Mutating an antibody Fv against an AsnC/Lrp ligand-binding domain protein

The starting design is an antibody Fv that sits against a helical surface and the adjoining loops of its target, a transcription regulator AsnC/Lrp ligand binding domain-containing protein. All structures and outcomes described here are computed, and none has been checked by experiment.

Target sequence: MAQAYVLLKVTPGYERNIVKELKDLPEVEDINELYGEWDIITKASVERIEDLDALLSEKMRKIEGVTLTSTMIVAEYKY

Starting design: VH: DVQLQESGPGLVKPSQSLSLTCSVTGYSITDDDQWNWIRQFPGNKLEWMGYIYDDGEADYNPSLKNRVSITRDTSKNQFFLKLNSVTAEDTARYYCTRRYSKFDYWGQGTLVTVSA VL: DIVMTQSQKFMSTSVGDRVSITCKASQNVDNVLAWYQQKPGQSPKLLIYSASRRHTGVPDRFTGSGSGTDFTLTINNMKSEDLADYFCQQRFQLPRTFGAGTKLELK

Computed backbone of the complex, before any changes:
């Protein structure tokens, strides 16, 4: 089990559609719109860290209107 | 198996309203966005007319100058096009589509002729 | 409105050729550009979305390239079934607009 936060930069006006596509992904747990340089942050869980690469390249980045992603893997230790 | 099918009168007189129905099978229109009407004129030019969201709101091509409305009946899984005050320039093949990202579903299109 | 220009109305080609169809946007559309193929008596069919992503079932000989304002659809090893009209569409902003199309014909 691995968790990551994925920041997305999106084409203006596509936010609603991208959020809906992200909600349909079984790996996605949480979605928030942001102010600033990034437009959306989402939290994803995958069974193996290797599966994260496929989630990004084959699913998230293929959503029309997604222009850039940045991924931050959750450290195993939590307070 | 998502299928879209257009239906409606093939002949409309000038100044009247054009009304078309898109019947959707294999998918609920409330589960997704961007249910579109697109028309193709003689000479093959394509024009996006508008789309309806899953909540029933719509966006329209401003070139249609508020002559267009797109509505739906979720109990029948159908969405509709109404185009008011038609002229011969509105003669076209009208398509309903669900087109976003990897999704590409089009009806066969229905020819609507505007003639006296 | 963003005007999409396909400067070639007609292109003559032969089976086996490499064919490039161009599309120019009047302003930046990032990569939010689709290509459609339409054969006589059929509805348009998606070939490429997001400028370079092939739709499911589209043969590898179709490739899309470009971003911003200049886009190209390339057909490598042209086949007779590829004779059709080809349209670009920007999907970057509303209203979504199409190019006027390019008809691919045999020499």
């Amino acid at each position: 089990m691995a968790q990551a936060y994925v920041l997305l930069k999106v084409t203006p006006g596509y936010e609603r559609n991208i959020v809906k596509e992200l909600k349909d992904l079984p790996e996605v747990e949480d979605i928030n719109e942001l102010y600033g340089e990034w437009d959306i942050i989402t939290k994803a869980s995958v069974e193996r860290i290797e599966d994260l690469d496929a989630l990004l390249s084959e699913k998230m980045r293929k959503i029309e209107g997604v222009t850039l992603t940045s991924t931050m893997i959750v450290a195993e230790y939590k307070y | 198996d998502v299928q879209l099918q257009e239906s409606g009168p093939g002949l409309v007189k000038p100044s009247q309203s054009l009304s078309l129905t898109c019947s959707v099978t294999g998918y609920s229109i409330t589960d997704d966005d961007q249910w579109n009407w697109i028309r193709q004129f003689p000479g093959n030019k394509l024009e996006w007319m508008g789309y309806i969201y899953d909540d029933g709101e719509a966006d329209y091509n401003p070139s249609l100058k508020n002559r267009v409305s797109i509505t739906r009946d979720t109990s029948k899984n159908q969405f509709f096009l109404k185009l008011n005050s038609v002229t011969a320039e509105d003669t076209a093949r009208y398509y309903c589509t669900r087109r976003y990202s990897k999704f590409d579903y089009w009806g066969q299109g229905t020819l609507v002729t505007v003639s006296a | 409105d963003i005007v999409m220009t396909q400067s070639q109305k007609f292109m003559s080609t032969s089976v086996g050729d490499r064919v490039s169809i161009t599309c120019k946007a009047s302003q930046n559309v990032d990569n939010v550009l689709a290509w459609y193929q339409q054969k006589p008596g059929q509805s348009p069919k998606l070939l490429i979305y997001s400028a370079s992503r092939r739709h499911t079932g589209v043969p590898d000989r179709f490739t899309g390239s470009g971003s911003g304002t200049d886009f190209t659809l390339t057909i490598n090893n042209m086949k007779s079934e590829d004779l059709a009209d080809y349209f670009c569409q920007q999907r970057f902003q509303l209203p979504r607009t199409f190019g006027a199309g390019t008809k691919l014909e045999l020499k």

Residues are numbered sequentially along each chain, without a standard antibody scheme. Much of the starting interface gathers around target E64, a loop glutamate. Heavy-chain R99 and light-chain R91 form salt bridges with it, while heavy-chain Y100 and S101 and light-chain V32 pack against it. On the neighboring helix, target R16 and K20 pair with heavy-chain D54. The light chain also meets target T11, Y14 and K62.

Each mutant is compared with the parent sequence, meaning the best design up to that point.

1. Heavy-chain S101F, in CDR-H3, is predicted to be strongly deleterious. The serine packs against target E64 and hydrogen bonds to the backbone of target K62 and E64. Phenylalanine has no hydroxyl and needs much more room, so it probably cannot lie so close to the target's main chain. The mutant has no reliable modelled pose, and this explanation rests on the parent's contacts alone.

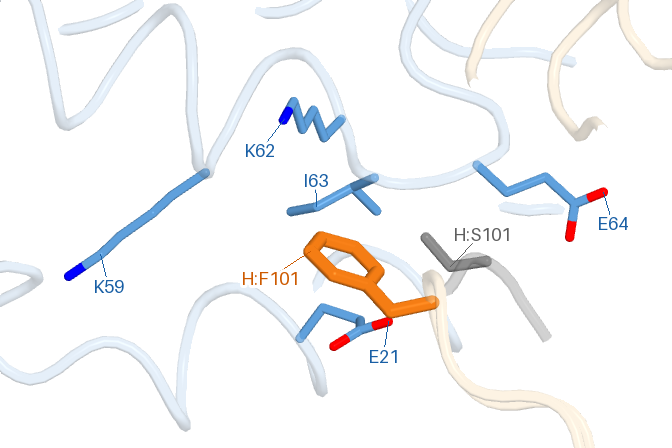
Heavy-chain S101F overlaid on the parent pose near target K62, I63 and E64, with the old side chain in gray, the new one in orange and target residues in blue. Here and below, any dashes link polar atoms that lie close in one sampled model; only those that persist from model to model count as bonds in the text.

2. The light-chain mutation D30N, in CDR-L1, is computed to be highly unfavorable. The aspartate only grazes target T67, and asparagine keeps its shape while removing its charge, yet the mutant cannot be placed on the target with confidence. So faint a contact does not explain so large a loss.

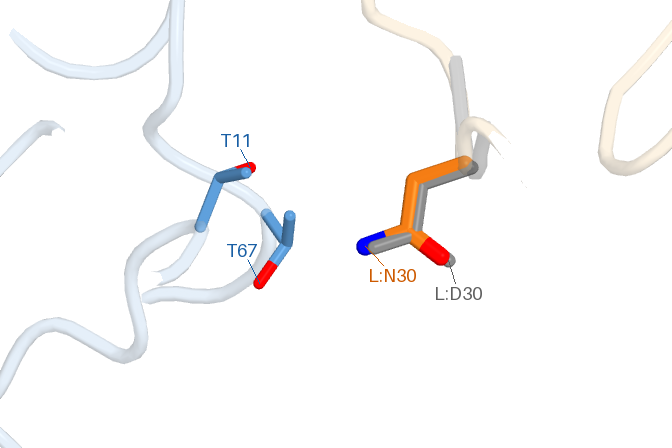
Light-chain D30N overlaid on the parent pose, with target T11 and T67.

3. With heavy-chain D54Y in CDR-H2, the Fv is expected to be a much weaker binder. The aspartate forms salt bridges with target R16 and K20, which lie one helical turn apart and make a positive patch. Tyrosine is bulky and uncharged, and the mutant settles into no dependable pose. The likely cause is the loss of charge pairing, although the added size may contribute.

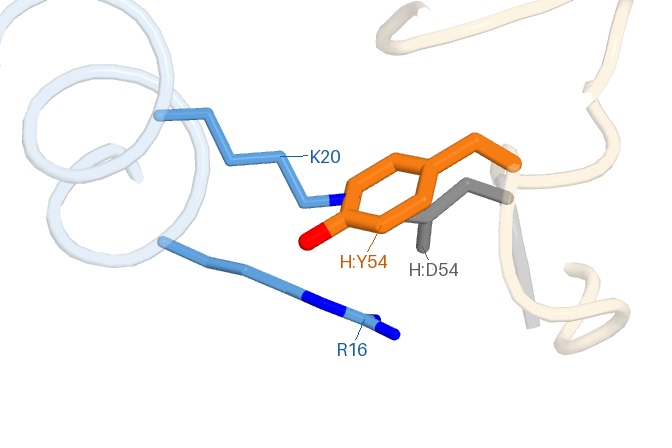
Heavy-chain D54Y overlaid on the parent pose, with target R16 and K20.

4. The heavy-chain double mutant Y53F and Y100R is predicted to be deleterious. In the parent, heavy-chain Y53 in CDR-H2 just brushes target R16. Heavy-chain Y100 in CDR-H3 lies against target Y14, N17, E21 and E64 and hydrogen bonds to the E64 backbone. One mutation removes a hydroxyl, and the other replaces an aromatic ring with a flexible, positive side chain. No trustworthy pose results, and the loss cannot be assigned to either mutation alone.

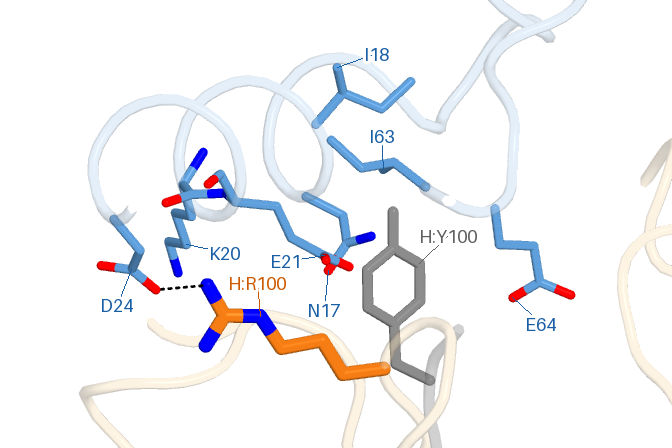
Heavy-chain Y100R among target residues including N17, K20, E21, D24 and E64.

5. Light-chain V32Y, in CDR-L1, is computed to be very unfavorable. The valine rests against target T11 and E64, close to the center of the interface. A large, rigid phenol ring may not fit that space, although the mutant's placement is too uncertain to show a clash.

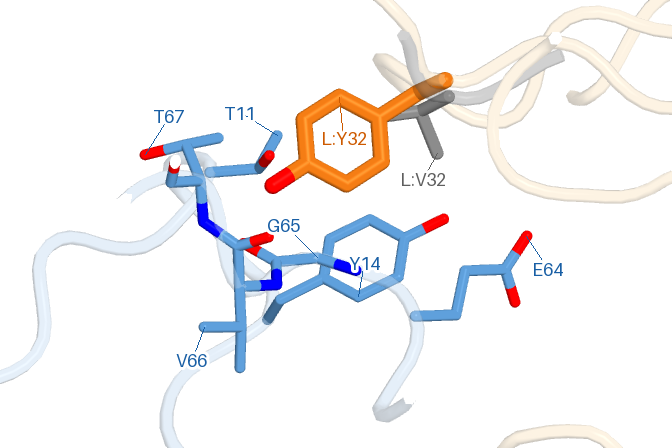
Light-chain V32Y overlaid on the parent pose, with target T11, Y14 and E64 to T67.

6. A weaker binder is expected from heavy-chain Q34R, in CDR-H1. The glutamine makes only marginal contact with target N17, and no new contacts can be assigned reliably. Arginine adds length and positive charge near the helix bearing target R16 and K20, so crowding and repulsion are both possible causes.

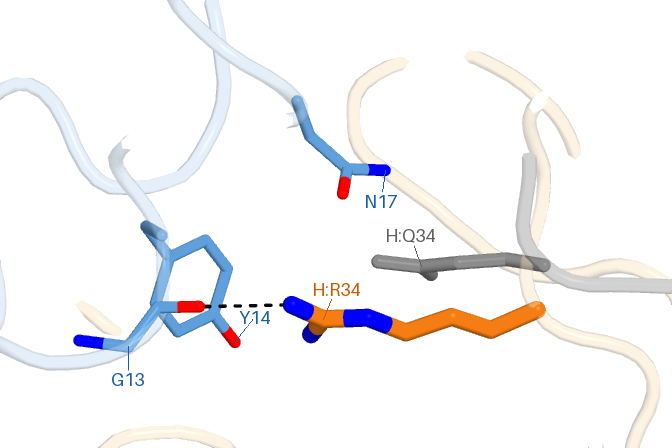
Heavy-chain Q34R with target G13, Y14 and N17.

7. The mutation V32D in the light chain is predicted to be strongly deleterious. Aspartate is close to valine in size, but it brings a negative charge to a position that packs against target E64. The model finds no convincing pose. Repulsion between the carboxylates and the cost of stripping water from them are plausible reasons. Together with mutant 5, this suggests that both polarity and shape matter here.

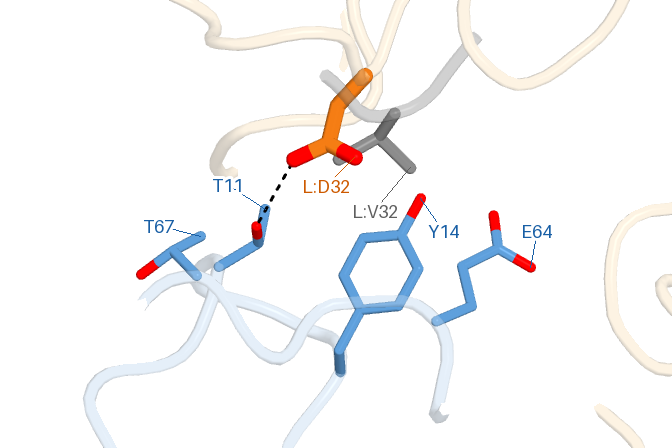
Light-chain V32D with target T11, Y14, E64 and T67.

8. Heavy-chain S101R is computed to be highly unfavorable. A positive side chain might seem suited to nearby target E21 and E64, but the serine's hydrogen bonds to the target backbone require a close approach. Like phenylalanine, arginine leaves the complex without a well-defined pose. The two replacements differ in chemistry and share a large size, which points to limited room.

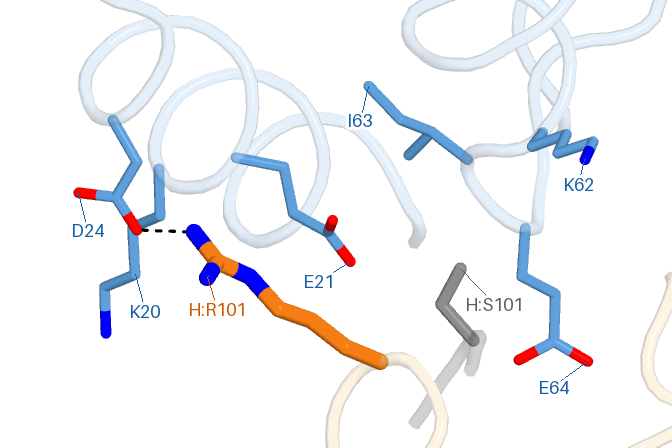
Heavy-chain S101R near target E21, D24, K62 and E64.

9. The light-chain D30Y mutant is expected to be a far weaker binder. The aspartate's glancing contact with target T67 again offers little explanation, and the mutant's position is unresolved. Both asparagine and tyrosine remove the negative charge, so the carboxylate may have an indirect role, perhaps in shaping CDR-L1. The starting design remains the parent sequence.

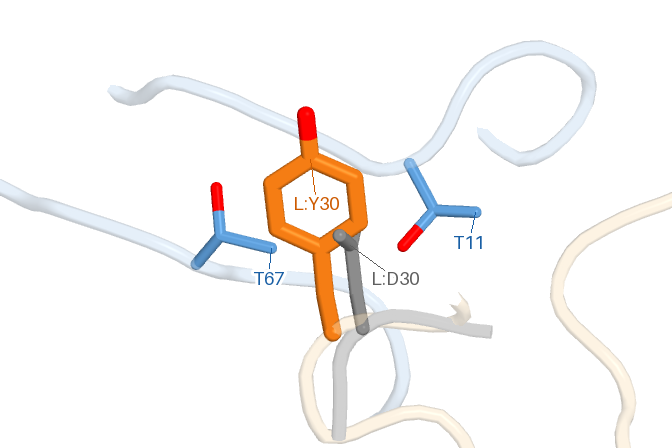
Light-chain D30Y with target T11 and T67.

10. Light-chain R96Y, in CDR-L3, is predicted to be beneficial. The arginine hydrogen bonds to target Y14, whereas the tyrosine hardly reaches it, and the surrounding contacts rearrange. Heavy-chain R99 now packs against target Y14 and hydrogen bonds to it. Heavy-chain Y100 gives up its packing with target Y14 and N17 and its bond to the E64 backbone, and gains a hydrogen bond to target D24. The benefit therefore seems to come from this reorganization more than from any contact of the new ring. This mutant becomes the parent sequence.

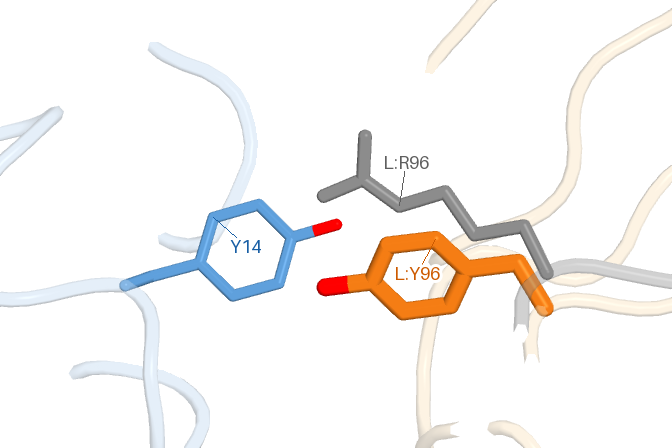
Light-chain R96Y beside target Y14.

11. Together, heavy-chain A58S and light-chain V32L are computed to be favorable. Heavy-chain position 58, in CDR-H2, makes no persistent contact with the target as either alanine or serine. Light-chain V32 touches target Y14 and E64 in the current parent, and leucine keeps these while also reaching target T11. A modestly longer aliphatic side chain plausibly fills the space without the bulk of tyrosine or the charge of aspartate. Neither mutation is tested alone, however, so the gain belongs to the pair. Both are carried forward.

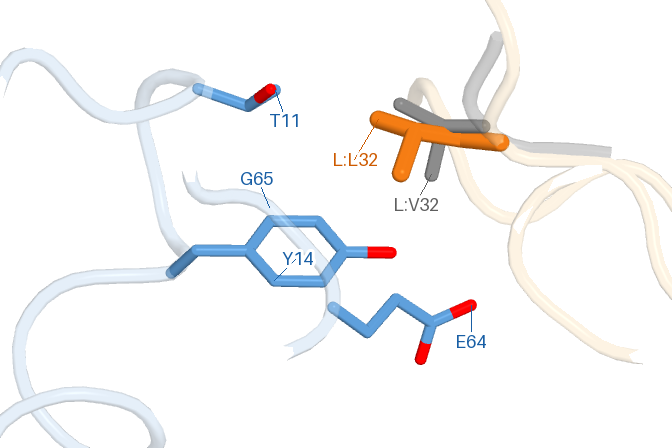
Light-chain V32L with target T11, Y14, E64 and G65.

12. Heavy-chain Y100G is predicted to be about neutral. The tyrosine now lies along target K20, E21 and D24 and hydrogen bonds to D24, while glycine makes no lasting contact. Also lost are the hydrogen bond from heavy-chain Y53 to target N17, the packing of heavy-chain R99 against target Y14, and that of light-chain L32 against target E64. The contacts do not explain why this costs so little, and they show how a well-connected side chain can be dispensable in a model. The parent sequence keeps its tyrosine.

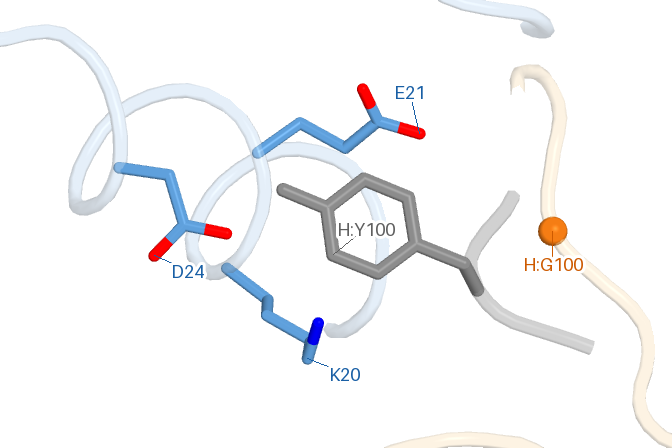
Heavy-chain Y100G with target K20, E21 and D24.

13. A much weaker binder is expected from heavy-chain D33K, in CDR-H1. The aspartate forms a salt bridge with target K20, and the lysine pairs with target D24 instead. Heavy-chain D54 picks up target K20, but heavy-chain D32 loses its salt bridge to target R16, and heavy-chain Y53 its hydrogen bond to target N17. Light-chain R53 also no longer holds its charge close to target K62. Neither that relief nor the new salt bridges make up the loss, probably because reversing a charge disturbs the acidic surface facing target R16 and K20.

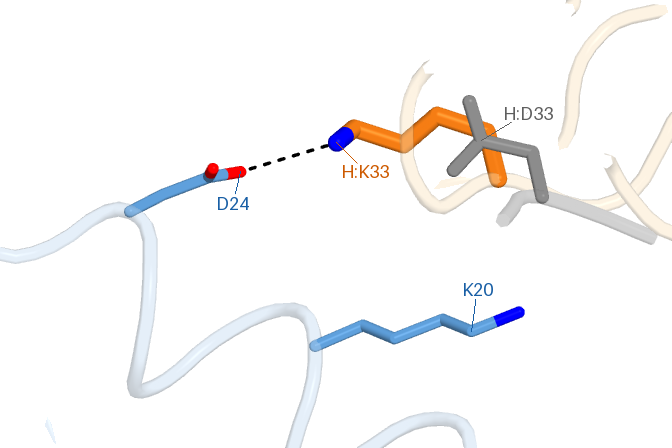
Heavy-chain D33K with target K20 and D24.

14. The combination of heavy-chain D33E and K102H is computed to be unfavorable. Glutamate keeps the negative charge but loses the salt bridge, only skimming target N17 and K20. In CDR-H3, the lysine has slight contact with target E64, and the histidine replacing it hydrogen bonds to target E21. Elsewhere, heavy-chain Y53 loses its bond to target N17, and light-chain L32 its packing against target E64. Length as well as charge may matter at heavy-chain position 33, but the effects of the two mutations cannot be separated.

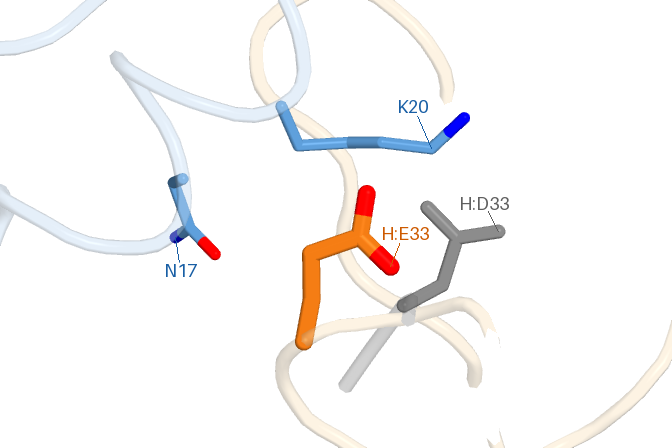
Heavy-chain D33E with target N17 and K20.

15. Heavy-chain Y53L is predicted to be deleterious. In the current parent, this tyrosine packs against target R16 and hydrogen bonds to target N17. Leucine preserves the packing but cannot make the bond. Heavy-chain E57 loses its salt bridge to target R16, heavy-chain R99 stops packing against target Y14, and heavy-chain Y100 trades its bond to target D24 for packing against N17. Since the bond to target N17 also disappears in the neutral mutant 12, its loss is unlikely to be the whole explanation. The ring may also help hold target R16 among its acidic partners.

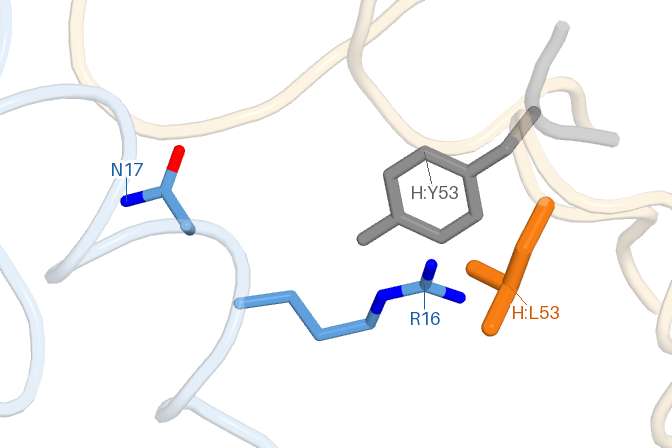
Heavy-chain Y53L with target R16 and N17.

16. With light-chain R53N in CDR-L2, the Fv is expected to be a stronger binder. The arginine packs against target K62, which brings two positive charges close together. Asparagine keeps the packing and is uncharged, so relief of repulsion is the simplest reading. The mutation is retained.

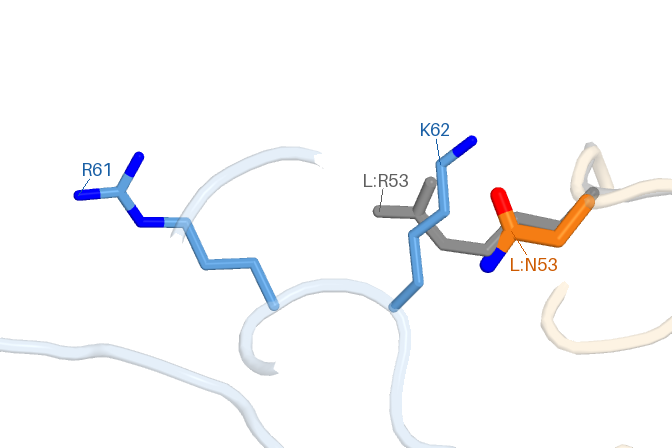
Light-chain R53N with target R61 and K62.

The best design is mutant 16, which carries heavy-chain A58S and light-chain V32L, R53N and R96Y. It is expected to be a much stronger binder than the starting design, although its interface is predicted with only moderate confidence.

Final design: VH: DVQLQESGPGLVKPSQSLSLTCSVTGYSITDDDQWNWIRQFPGNKLEWMGYIYDDGESDYNPSLKNRVSITRDTSKNQFFLKLNSVTAEDTARYYCTRRYSKFDYWGQGTLVTVSA VL: DIVMTQSQKFMSTSVGDRVSITCKASQNVDNLLAWYQQKPGQSPKLLIYSASNRHTGVPDRFTGSGSGTDFTLTINNMKSEDLADYFCQQRFQLPYTFGAGTKLELK

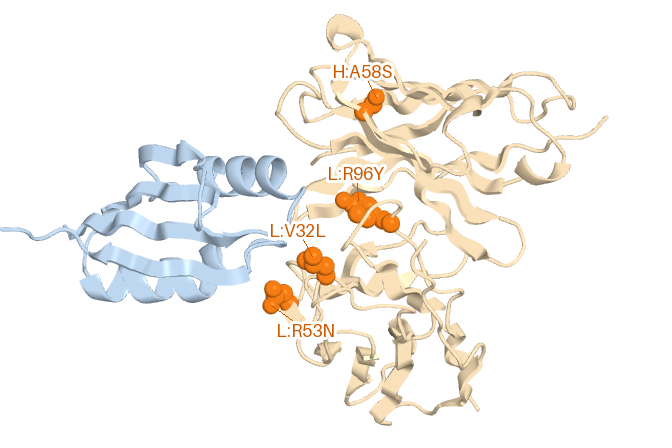
The final complex, with the target in pale blue, the Fv in pale orange and the side chains that differ from the start as orange spheres.

Against this target, the predictions favor an acidic heavy-chain surface opposite the basic patch on the helix. Heavy-chain D32, D54, D55 and E57 pair with target R16, and heavy-chain D33 with target K20, while the tyrosine at heavy-chain position 53 packs against target R16 and hydrogen bonds to N17. Around target E64 the favored charge is reversed: heavy-chain R99 and light-chain R91 form salt bridges with it and also engage target Y14. Beside them, heavy-chain position 101 does best with its small, polar serine, which in the final model bonds to target E21 and the E64 backbone. Light-chain position 32 suits an aliphatic side chain against target T11, Y14 and E64. Target K62 is best met by uncharged residues, with light-chain N53 packing against it and light-chain framework residue Y49 bonding to its backbone. Tyrosine is preferred to arginine at light-chain position 96, and heavy-chain position 100 tolerates the loss of its ring.

The predictions disfavor bulk at heavy-chain position 101, tyrosine or aspartate at light-chain position 32, and positive side chains at heavy-chain positions 33 and 34 or light-chain position 53. They also favor keeping the aspartates at heavy-chain position 54 and light-chain position 30, even though the latter makes little direct contact with the target.